Sequence changes in a minibinder against a ribonuclease HI family protein

The target was a ribonuclease HI family protein from a Deltaproteobacteria bacterium.

Target sequence: MTAAVPDTGGLLIYTDGACRGNPGPSGAGWVICTAAGKVLGQGCAFLGHRTNNEAEYLAAAMGLTAAQQFHVDRVTLCADSQLLVRQVQGQYQVRNARILPLYRALMQVAATYRQFSARHVYREQNAAADAQANRGIDTRPQGAAP

Starting binder: MKKKGKSKEEKEKEKERKKREDLYVILIFFNIFAAALKALKKRIKESGGNGPPELIEELRKLAKMRINFFKIFLEDMNQ

Predicted complex (target, then binder):
């Protein structure tokens, strides 16, 4: 990894799924950055009751979809789920019936980019996306009064 | 409800809840996608109204992706 070299042609898309219980109330978070670290956009969503893995996939798909507004050729999905990253890279098979449609949706969005790759990042490197995912849970948009 | 696990009525209610939560997620994707299309249309307009061919092709790809997204979720929800 080369530090401090501007790359205005590519984006890093940090995504994270949060889950309070597995399954449990879940949120998606994403943060879209230039290689230099400038945040171009971010967001969150409440996902209803999902497993950890479902939340991770939904967050990745939402982040990639949101990044389309910037019309760039190259994106790197940055996630702290090793399983997701390896499945997206084609190294591990997706066998879970609940995950397979989410995997297909994610790969459809990824295919809209001319250059797509996925990278594992450690949790400490993904803190902003994690904060967004938890915000998605805390802002329960569909909840009736408790 | 008087069952240890799930009665037919409880299974139907849980199926409806999952369908509602999936529809809500679809709406979130739709809103994110709409924002991306709006931003792309703005960029095309700012480049003189017709934009280069790669921007037009990007618009087509986004439209196709939306159709495939709905197919995946709708097929998964109901058969």
């Amino acid at each position: 990894m080369t530090a401090a070299v501007p790359d205005t042609g590519g984006l890093l898309i940090y995504t994270d799924g949060a889950c309070r219980g597995n399954p449990g109330p879940s949120g998606a978070g994403w943060v879209i950055c230039t290689a230099a670290g400038k945040v171009l956009g971010q967001g969150c969503a409440f996902l209803g009751h999902r497993t950890n893995n479902e939340a991770e996939y939904l967050a990745a798909a939402m982040g990639l979809t949101a990044a389309q507004q910037f019309h760039v050729d190259r994106v790197t999905l940055c996630a702290d789920s090793q399983l997701l990253v390896r499945q997206v890279q084609g190294q591990y098979q997706v066998r879970n019936a609940r995950i397979l449609p989410l995997y297909r949706a994610l790969m459809q969005v990824a295919a809209t980019y001319r250059q797509f790759s996925a990278r594992h990042v450690y949790r400490e490197q993904n803190a902003a996306a994690d904060a967004q995912a938890n915000r998605g849970i805390d802002t329960r948009p569909q909840g009736a009064a408790p | 409800m008087k069952k240890k696990g799930k009665s037919k009525e409880e299974k139907e209610k849980e199926k409806e809840r999952k369908k509602r939560e999936d529809l809500y997620v679809i709406l979130i994707f739709f809103n994110i996608f709409a924002a991306a299309l709006k931003a792309l249309k703005k960029r095309i307009k700012e480049s003189g109204g017709n934009g280069p061919p790669e921007l037009i092709e990007e618009l087509r790809k986004l439209a196709k992706m939306r159709i495939n997204f709905f197919k995946i979720f709708l097929e998964d929800m109901n058969q």

All structures and binding effects described here were predicted by computation, not measured.

Mutant 1. Lys18Gln, in the binder's first helix, increased predicted affinity over the starting design. Lys18 had held a positive charge close to the target's Arg98, whereas the neutral glutamine only grazed His49, Arg50 and Arg98. Relief of charge repulsion was the likely benefit. In the binder's second helix, Asp76 also gained a salt bridge to target Arg104. This mutant became the reference, the design on which further changes were made and judged.

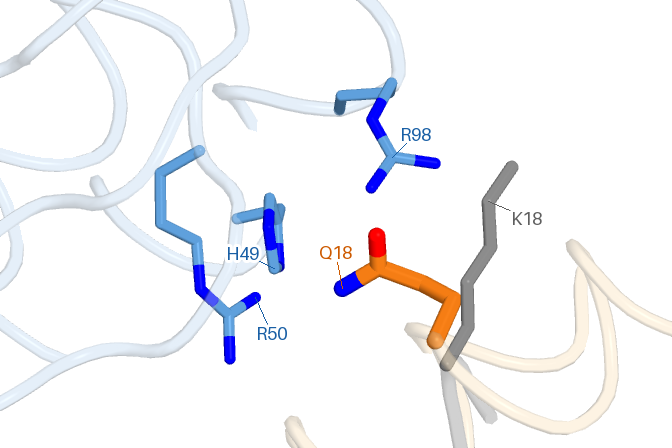
Lys18Gln near target His49, Arg50 and Arg98, with the old side chain in gray, the new one in orange and target residues in blue. Here and below, any dashes link polar atoms that lie close in one sampled model; some don't hold up in repeat predictions, and the text doesn't count them.

Mutant 2. Glu21Ala with Ala39Gln scored far below the reference. Glu21 had lain against the target strand at Gly48 and hydrogen-bonded to His49 and Arg50; alanine kept only a faint contact with Arg50. Gln39 lost the contact that alanine had made with target Gln69, and the binder shifted position. Loss of the polar anchor at 21 was a plausible cause, although the changes were not separated.

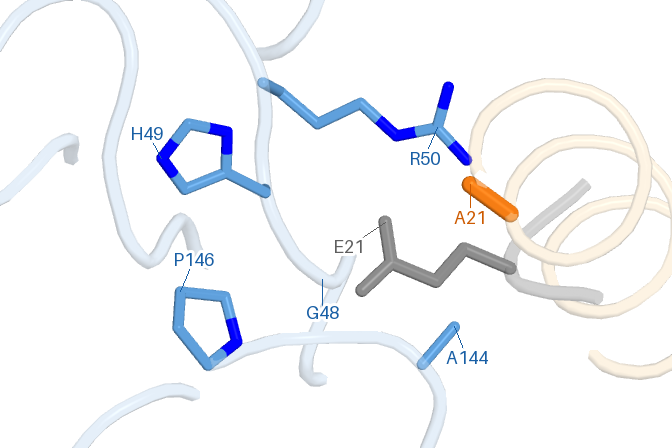
Glu21Ala with target Gly48, His49 and Arg50.

Mutant 3. With Ala36Ser and Leu55Lys, predicted affinity fell. Ala36 had rested against target Gln68 and Gln69; serine kept the latter and hydrogen-bonded to the backbone of Thr65. Lys55, in the second helix, touched target His71 as leucine had. The new bond may not have repaid the cost of taking a hydroxyl out of water.

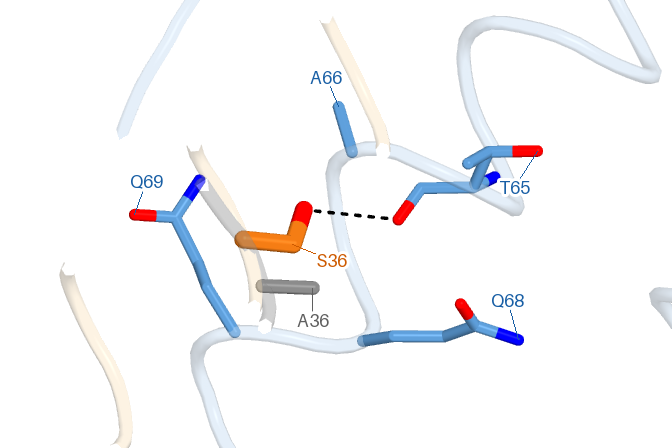
Ala36Ser with target Thr65, Ala66, Gln68 and Gln69.

Mutant 4. Glu21Asp, Ile32Met, Arg43Gln and Glu54Arg together were predicted to stabilize the complex. The shorter Asp21 preserved the backbone-mediated hydrogen bonds to target His49 and Arg50, though not the bond to the histidine side chain. Met32 occupied the same patch as isoleucine, formed by target Trp30, Met62, Thr65 and Ala66, while Gln43 made less contact with His71 than arginine had. Binder position 54, previously without a steady partner, now formed a salt bridge to target Asp73, despite the nearby positive charge of Arg114. That bridge may have helped, but no change was tested alone. All four entered the reference.

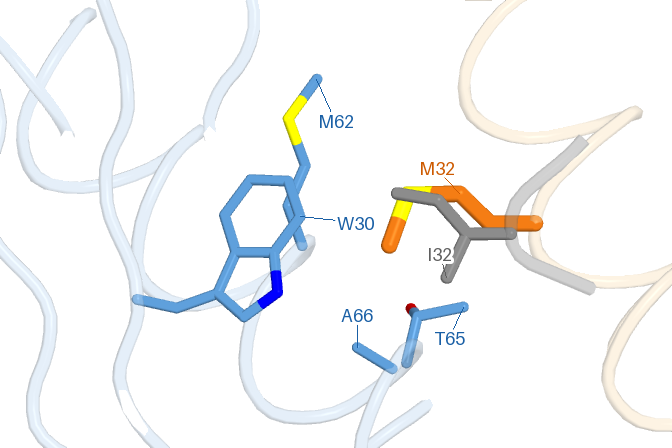
Ile32Met with target Trp30, Met62, Thr65 and Ala66.

Mutant 5. Phe69Val with Phe73Leu was inferior by the score. These second-helix rings had covered Leu102, Ala105 and Val109 on a target helix. Val69 scarcely reached that surface, and Leu73 kept Ala105 but lost Leu102. The smaller side chains presumably buried less of the hydrophobic face.

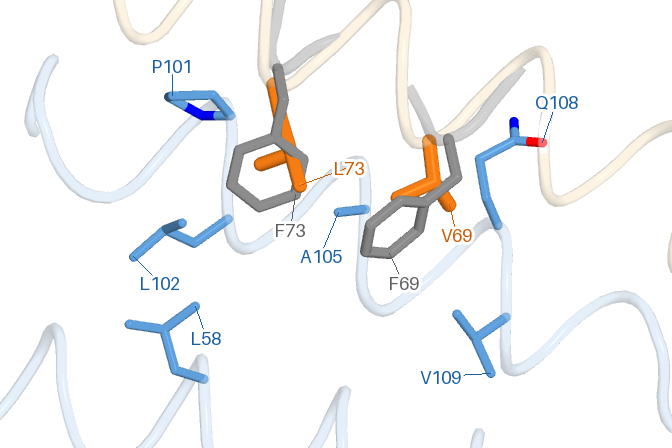
Phe69Val and Phe73Leu with target Leu102, Ala105 and Val109.

Mutant 6. Arg17Asn and Ala36Lys decreased predicted affinity. The shorter Asn17 gave up arginine's contact with target His49. Lys36 reached target His71 and hydrogen-bonded to it and to the Gln68 backbone, but the binder's Arg54 lost its salt bridge to Asp73. The added bonds apparently did not offset these losses.

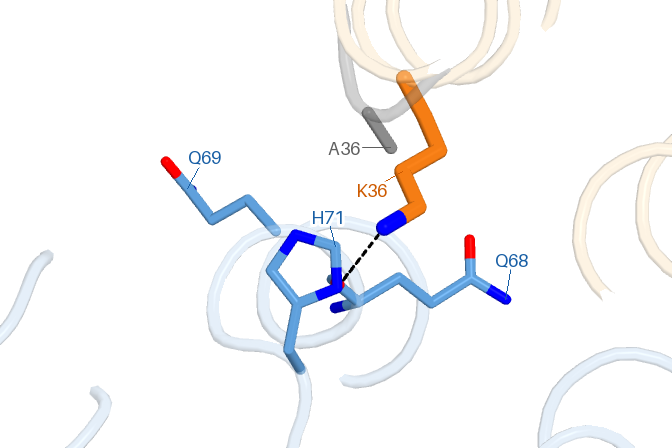
Ala36Lys with target Gln68, Gln69 and His71.

Mutant 7. Tyr24Arg with Glu58Ile scored above the reference. In the first helix, Arg24 lay against target Phe46 as tyrosine had. In the second, Glu58 had only brushed target Thr112, whereas isoleucine settled against His71. Binder Val25 also gained contact with target Leu58. The added nonpolar contact offered a possible explanation, though neither change was isolated. Both were carried forward.

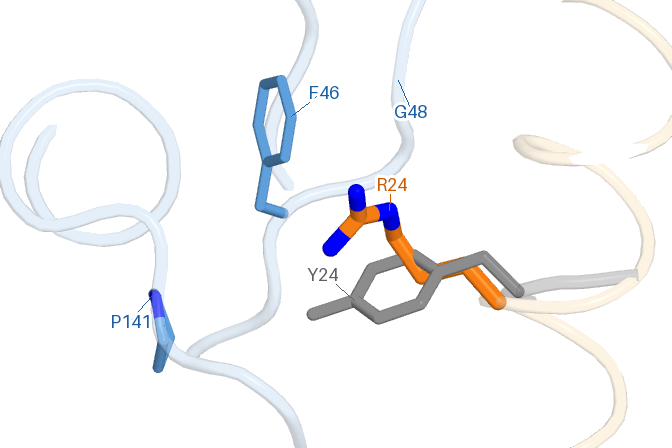
Tyr24Arg with target Phe46, Gly48 and Pro141.

Mutant 8. Met32Phe and Leu62Phe were predicted to destabilize the complex. Phe32 retained target Trp30, Met62 and Thr65 but lost Ala66 and Ala144. The binder's Phe62 retained target Gln68 but lost Thr112. Although larger, each ring reached less of the target, suggesting that aliphatic chains fitted these sites better.

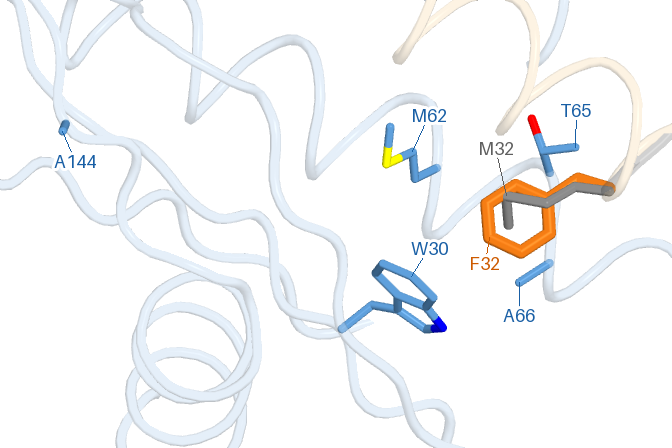
Met32Phe with target Trp30, Met62, Thr65, Ala66 and Ala144.

Mutant 9. Predicted affinity fell with Arg54Lys and Met65Leu. Lys54 kept the salt bridge to target Asp73 and no longer lay against Arg114. Leu65, in the second helix, met the same target residues as methionine: Gln108, Val109 and Thr112. The neighboring binder residue Leu62, however, lost contact with Thr112.

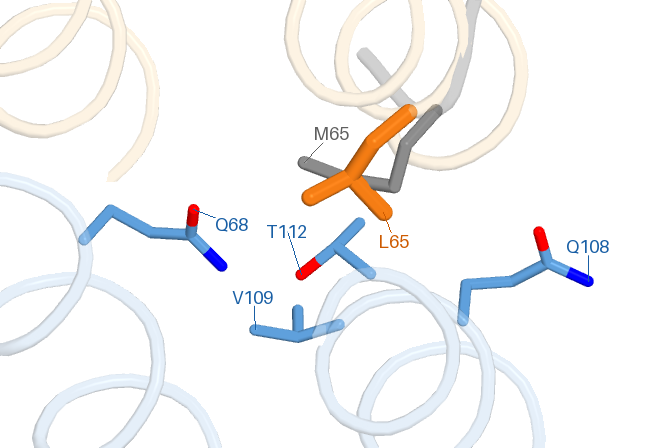
Met65Leu with target Gln68, Gln108, Val109 and Thr112.

Mutant 10. Met65Leu alone also scored below the reference. Its target partners were again unchanged, and binder Leu62 again lost Thr112. The branched leucine may have altered the local fit in this background. It could therefore account for the decline in mutant 9, leaving the effect of Lys54 unresolved.

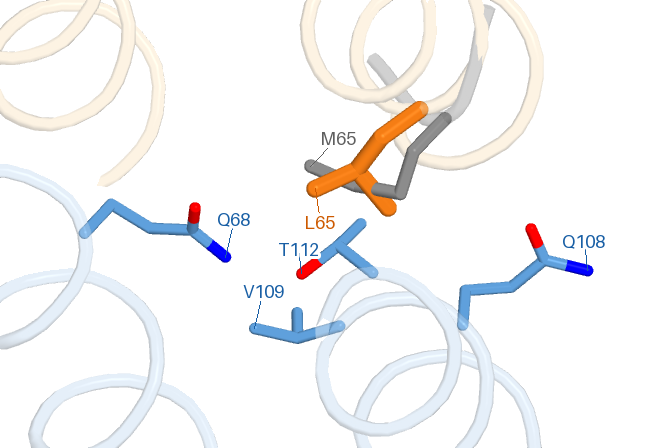
Met65Leu beside target Gln108, Val109 and Thr112.

Mutant 11. Met32Pro with Arg54Tyr sharply decreased predicted affinity. No reliable binding arrangement was obtained, so new contacts could not be assigned. Proline lacks the backbone hydrogen needed within a helix and may have distorted the first helix at its hydrophobic contact with the target. Tyrosine, being uncharged, could not replace the salt bridge to target Asp73.

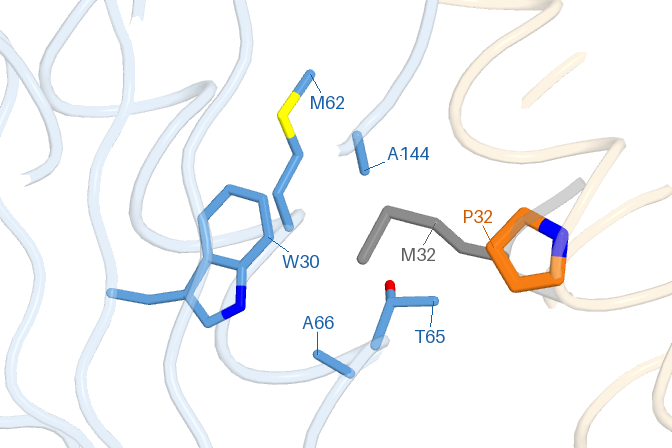
Met32Pro with target Trp30, Met62, Thr65, Ala66 and Ala144.

Mutant 12. Ala36Leu with Met65Leu was superior by the score. In the reference, Ala36 made only marginal contact with target Gln68 and Gln69; leucine lay against both and Thr65. Leu65 kept methionine's partners, and binder Asn68 gained a hydrogen bond to target Gln108, although some contacts were lost, including that of Met32 with target Trp30. Because Met65Leu alone had lowered predicted affinity, the gain was attributable to adding Leu36, which probably filled space that alanine left open. Both changes joined the reference.

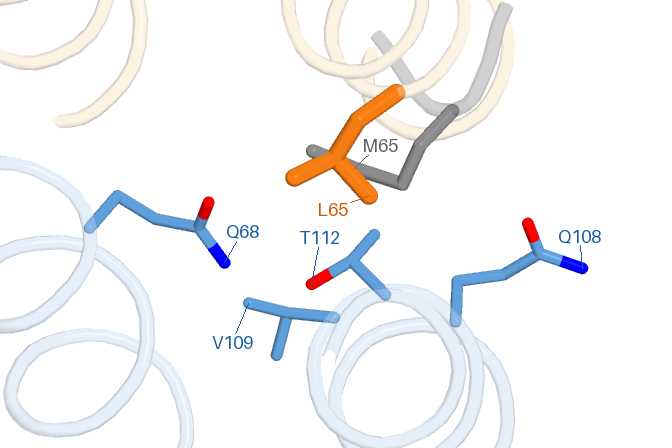
Met65Leu near target Gln68, Gln108, Val109 and Thr112.

Mutant 13. Lys61His with Leu62Phe was predicted to destabilize the complex substantially. His61 made fuller contact with target Thr112 than lysine had, and Phe62 stayed against Gln68. Further along the second helix, however, Leu65, Phe69 and Phe73 lost contact with target Thr112, Gln108 and Ala105, respectively. The adjacent rings may have disturbed the seating of this helix.

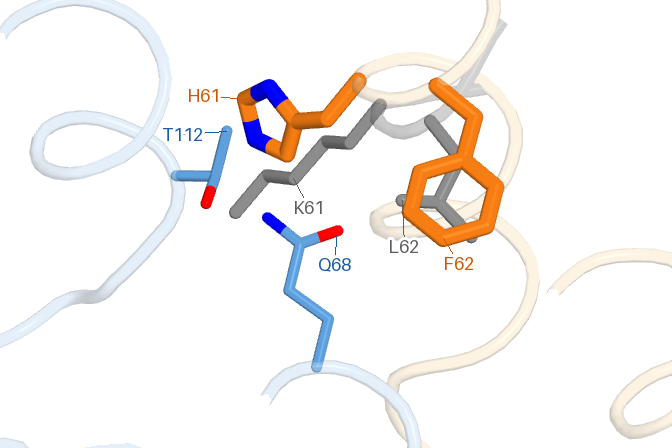
Lys61His and Leu62Phe with target Gln68 and Thr112.

Mutant 14. Leu36Gln, Asn68Thr, Ile72Ser and Asp76Arg together scored far below the reference. Gln36 traded leucine's nonpolar contacts for a hydrogen bond to the target's Thr65 backbone, while Thr68 kept the bond to Gln108. Ser72 largely lost isoleucine's hold on target Pro101 and Arg104. Arg76 gained a salt bridge to target Glu54 and a bond to the Arg98 backbone, but brought positive charge close to Arg50 and Arg98. Lost hydrophobic contact and repulsion could both have contributed.

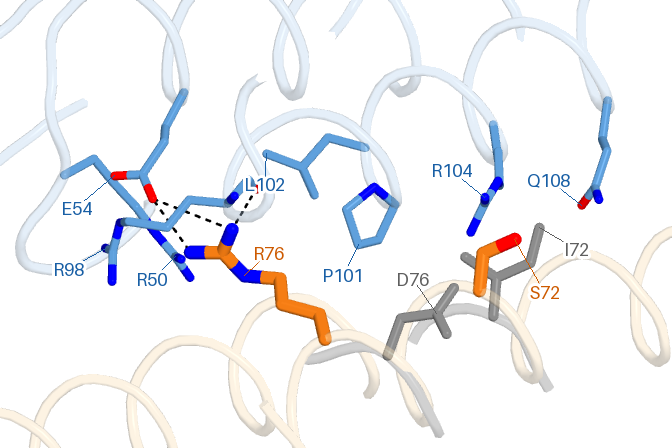
Asp76Arg and Ile72Ser with target Arg50, Glu54, Arg98, Pro101 and Arg104.

Mutant 15. Lys61Met decreased predicted affinity. Methionine rested against target Thr112, which lysine had only grazed, but binder Leu65 lost that residue and Phe69 lost Gln108. As with histidine at this position, closer contact with Thr112 brought no evident benefit.

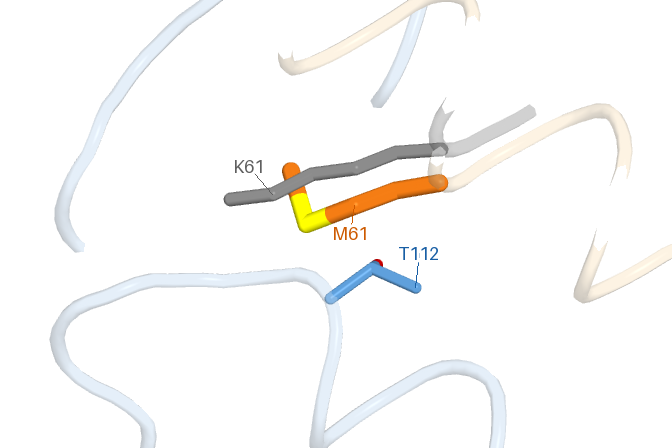
Lys61Met with target Thr112.

Mutant 16. Leu23Ile with Lys61Met was inferior by the score. Neither side chain at binder position 23 engaged the target steadily, and Met61 again lay against Thr112. The losses seen in mutant 15 did not recur, so the contacts did not explain the shared decline.

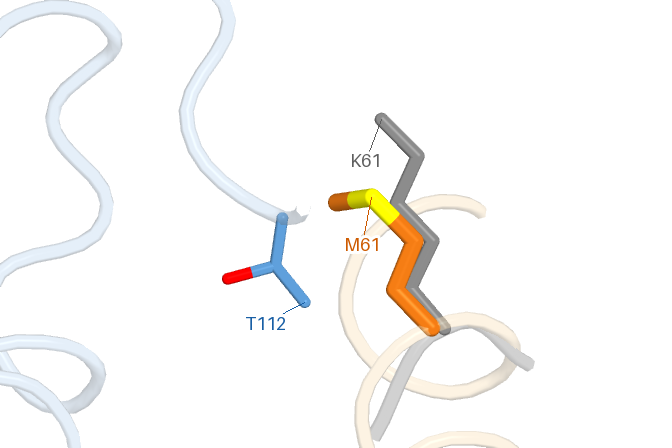
Lys61Met beside target Thr112.

Mutant 17. Ala35Arg with Asn68Lys left predicted affinity essentially unchanged. Binder position 35 had no steady target partner before or after, and Lys68 retained the hydrogen bond to target Gln108 with less surrounding contact. Both positions appeared to tolerate a long, charged side chain. The reference was kept.

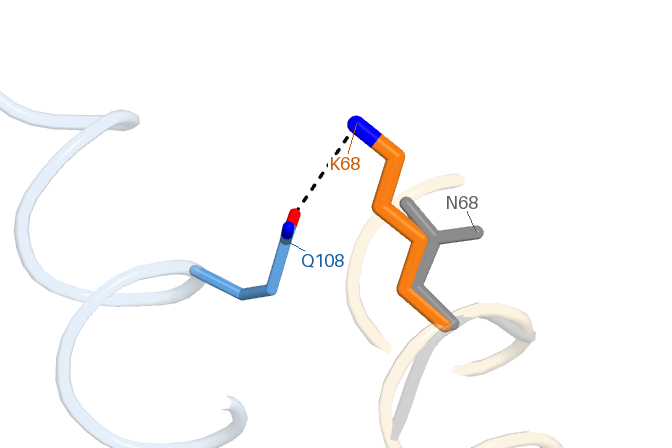
Asn68Lys with target Gln108.

Mutant 12 was the best design overall, scoring far above the start with a confidently predicted interface. It carried Lys18Gln, Glu21Asp, Tyr24Arg, Ile32Met, Ala36Leu, Arg43Gln, Glu54Arg, Glu58Ile and Met65Leu.

Final binder: MKKKGKSKEEKEKEKERQKRDDLRVILIFFNMFAALLKALKKQIKESGGNGPPRLIEILRKLAKLRINFFKIFLEDMNQ

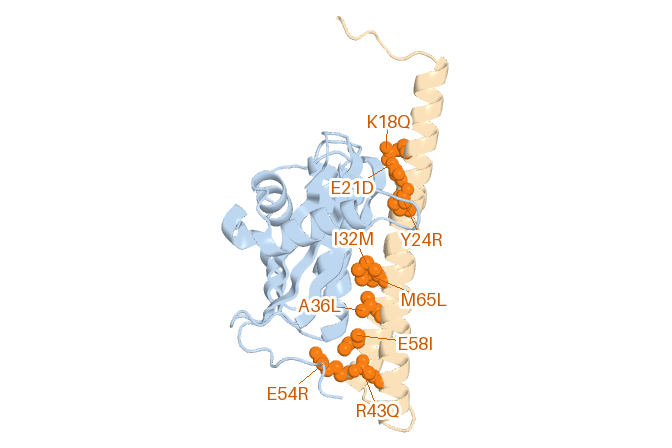
The final complex, with the target in pale blue, the binder in pale orange and side chains that differ from the start as orange spheres.

The predictions favored a binder with a hydrophobic core of contacts and polar anchors at either end. In the first helix, Ile28, Phe29, Met32 and Phe33 covered the target surface around Met62 and Thr65, with leucine preferred to alanine at 36. In the second, Phe69, Ile72 and Phe73 supplied large nonpolar groups for the target helix from Pro101 to Val109, and Ile58 met His71. At one end, the favored arrangement was neutral glutamine at binder position 18 and acidic residues at 21 and 22, beside target His49 and Arg50. At the other, it was arginine at 54, paired with target Asp73.

The predictions disfavored positive charge near target Arg50 and Arg98, and methionine at binder position 61. They also disfavored designs with alanine at 21, proline or phenylalanine at 32, polar residues at 36, phenylalanine at 62, or smaller side chains at 69, 72 and 73, although these changes were examined only in combinations.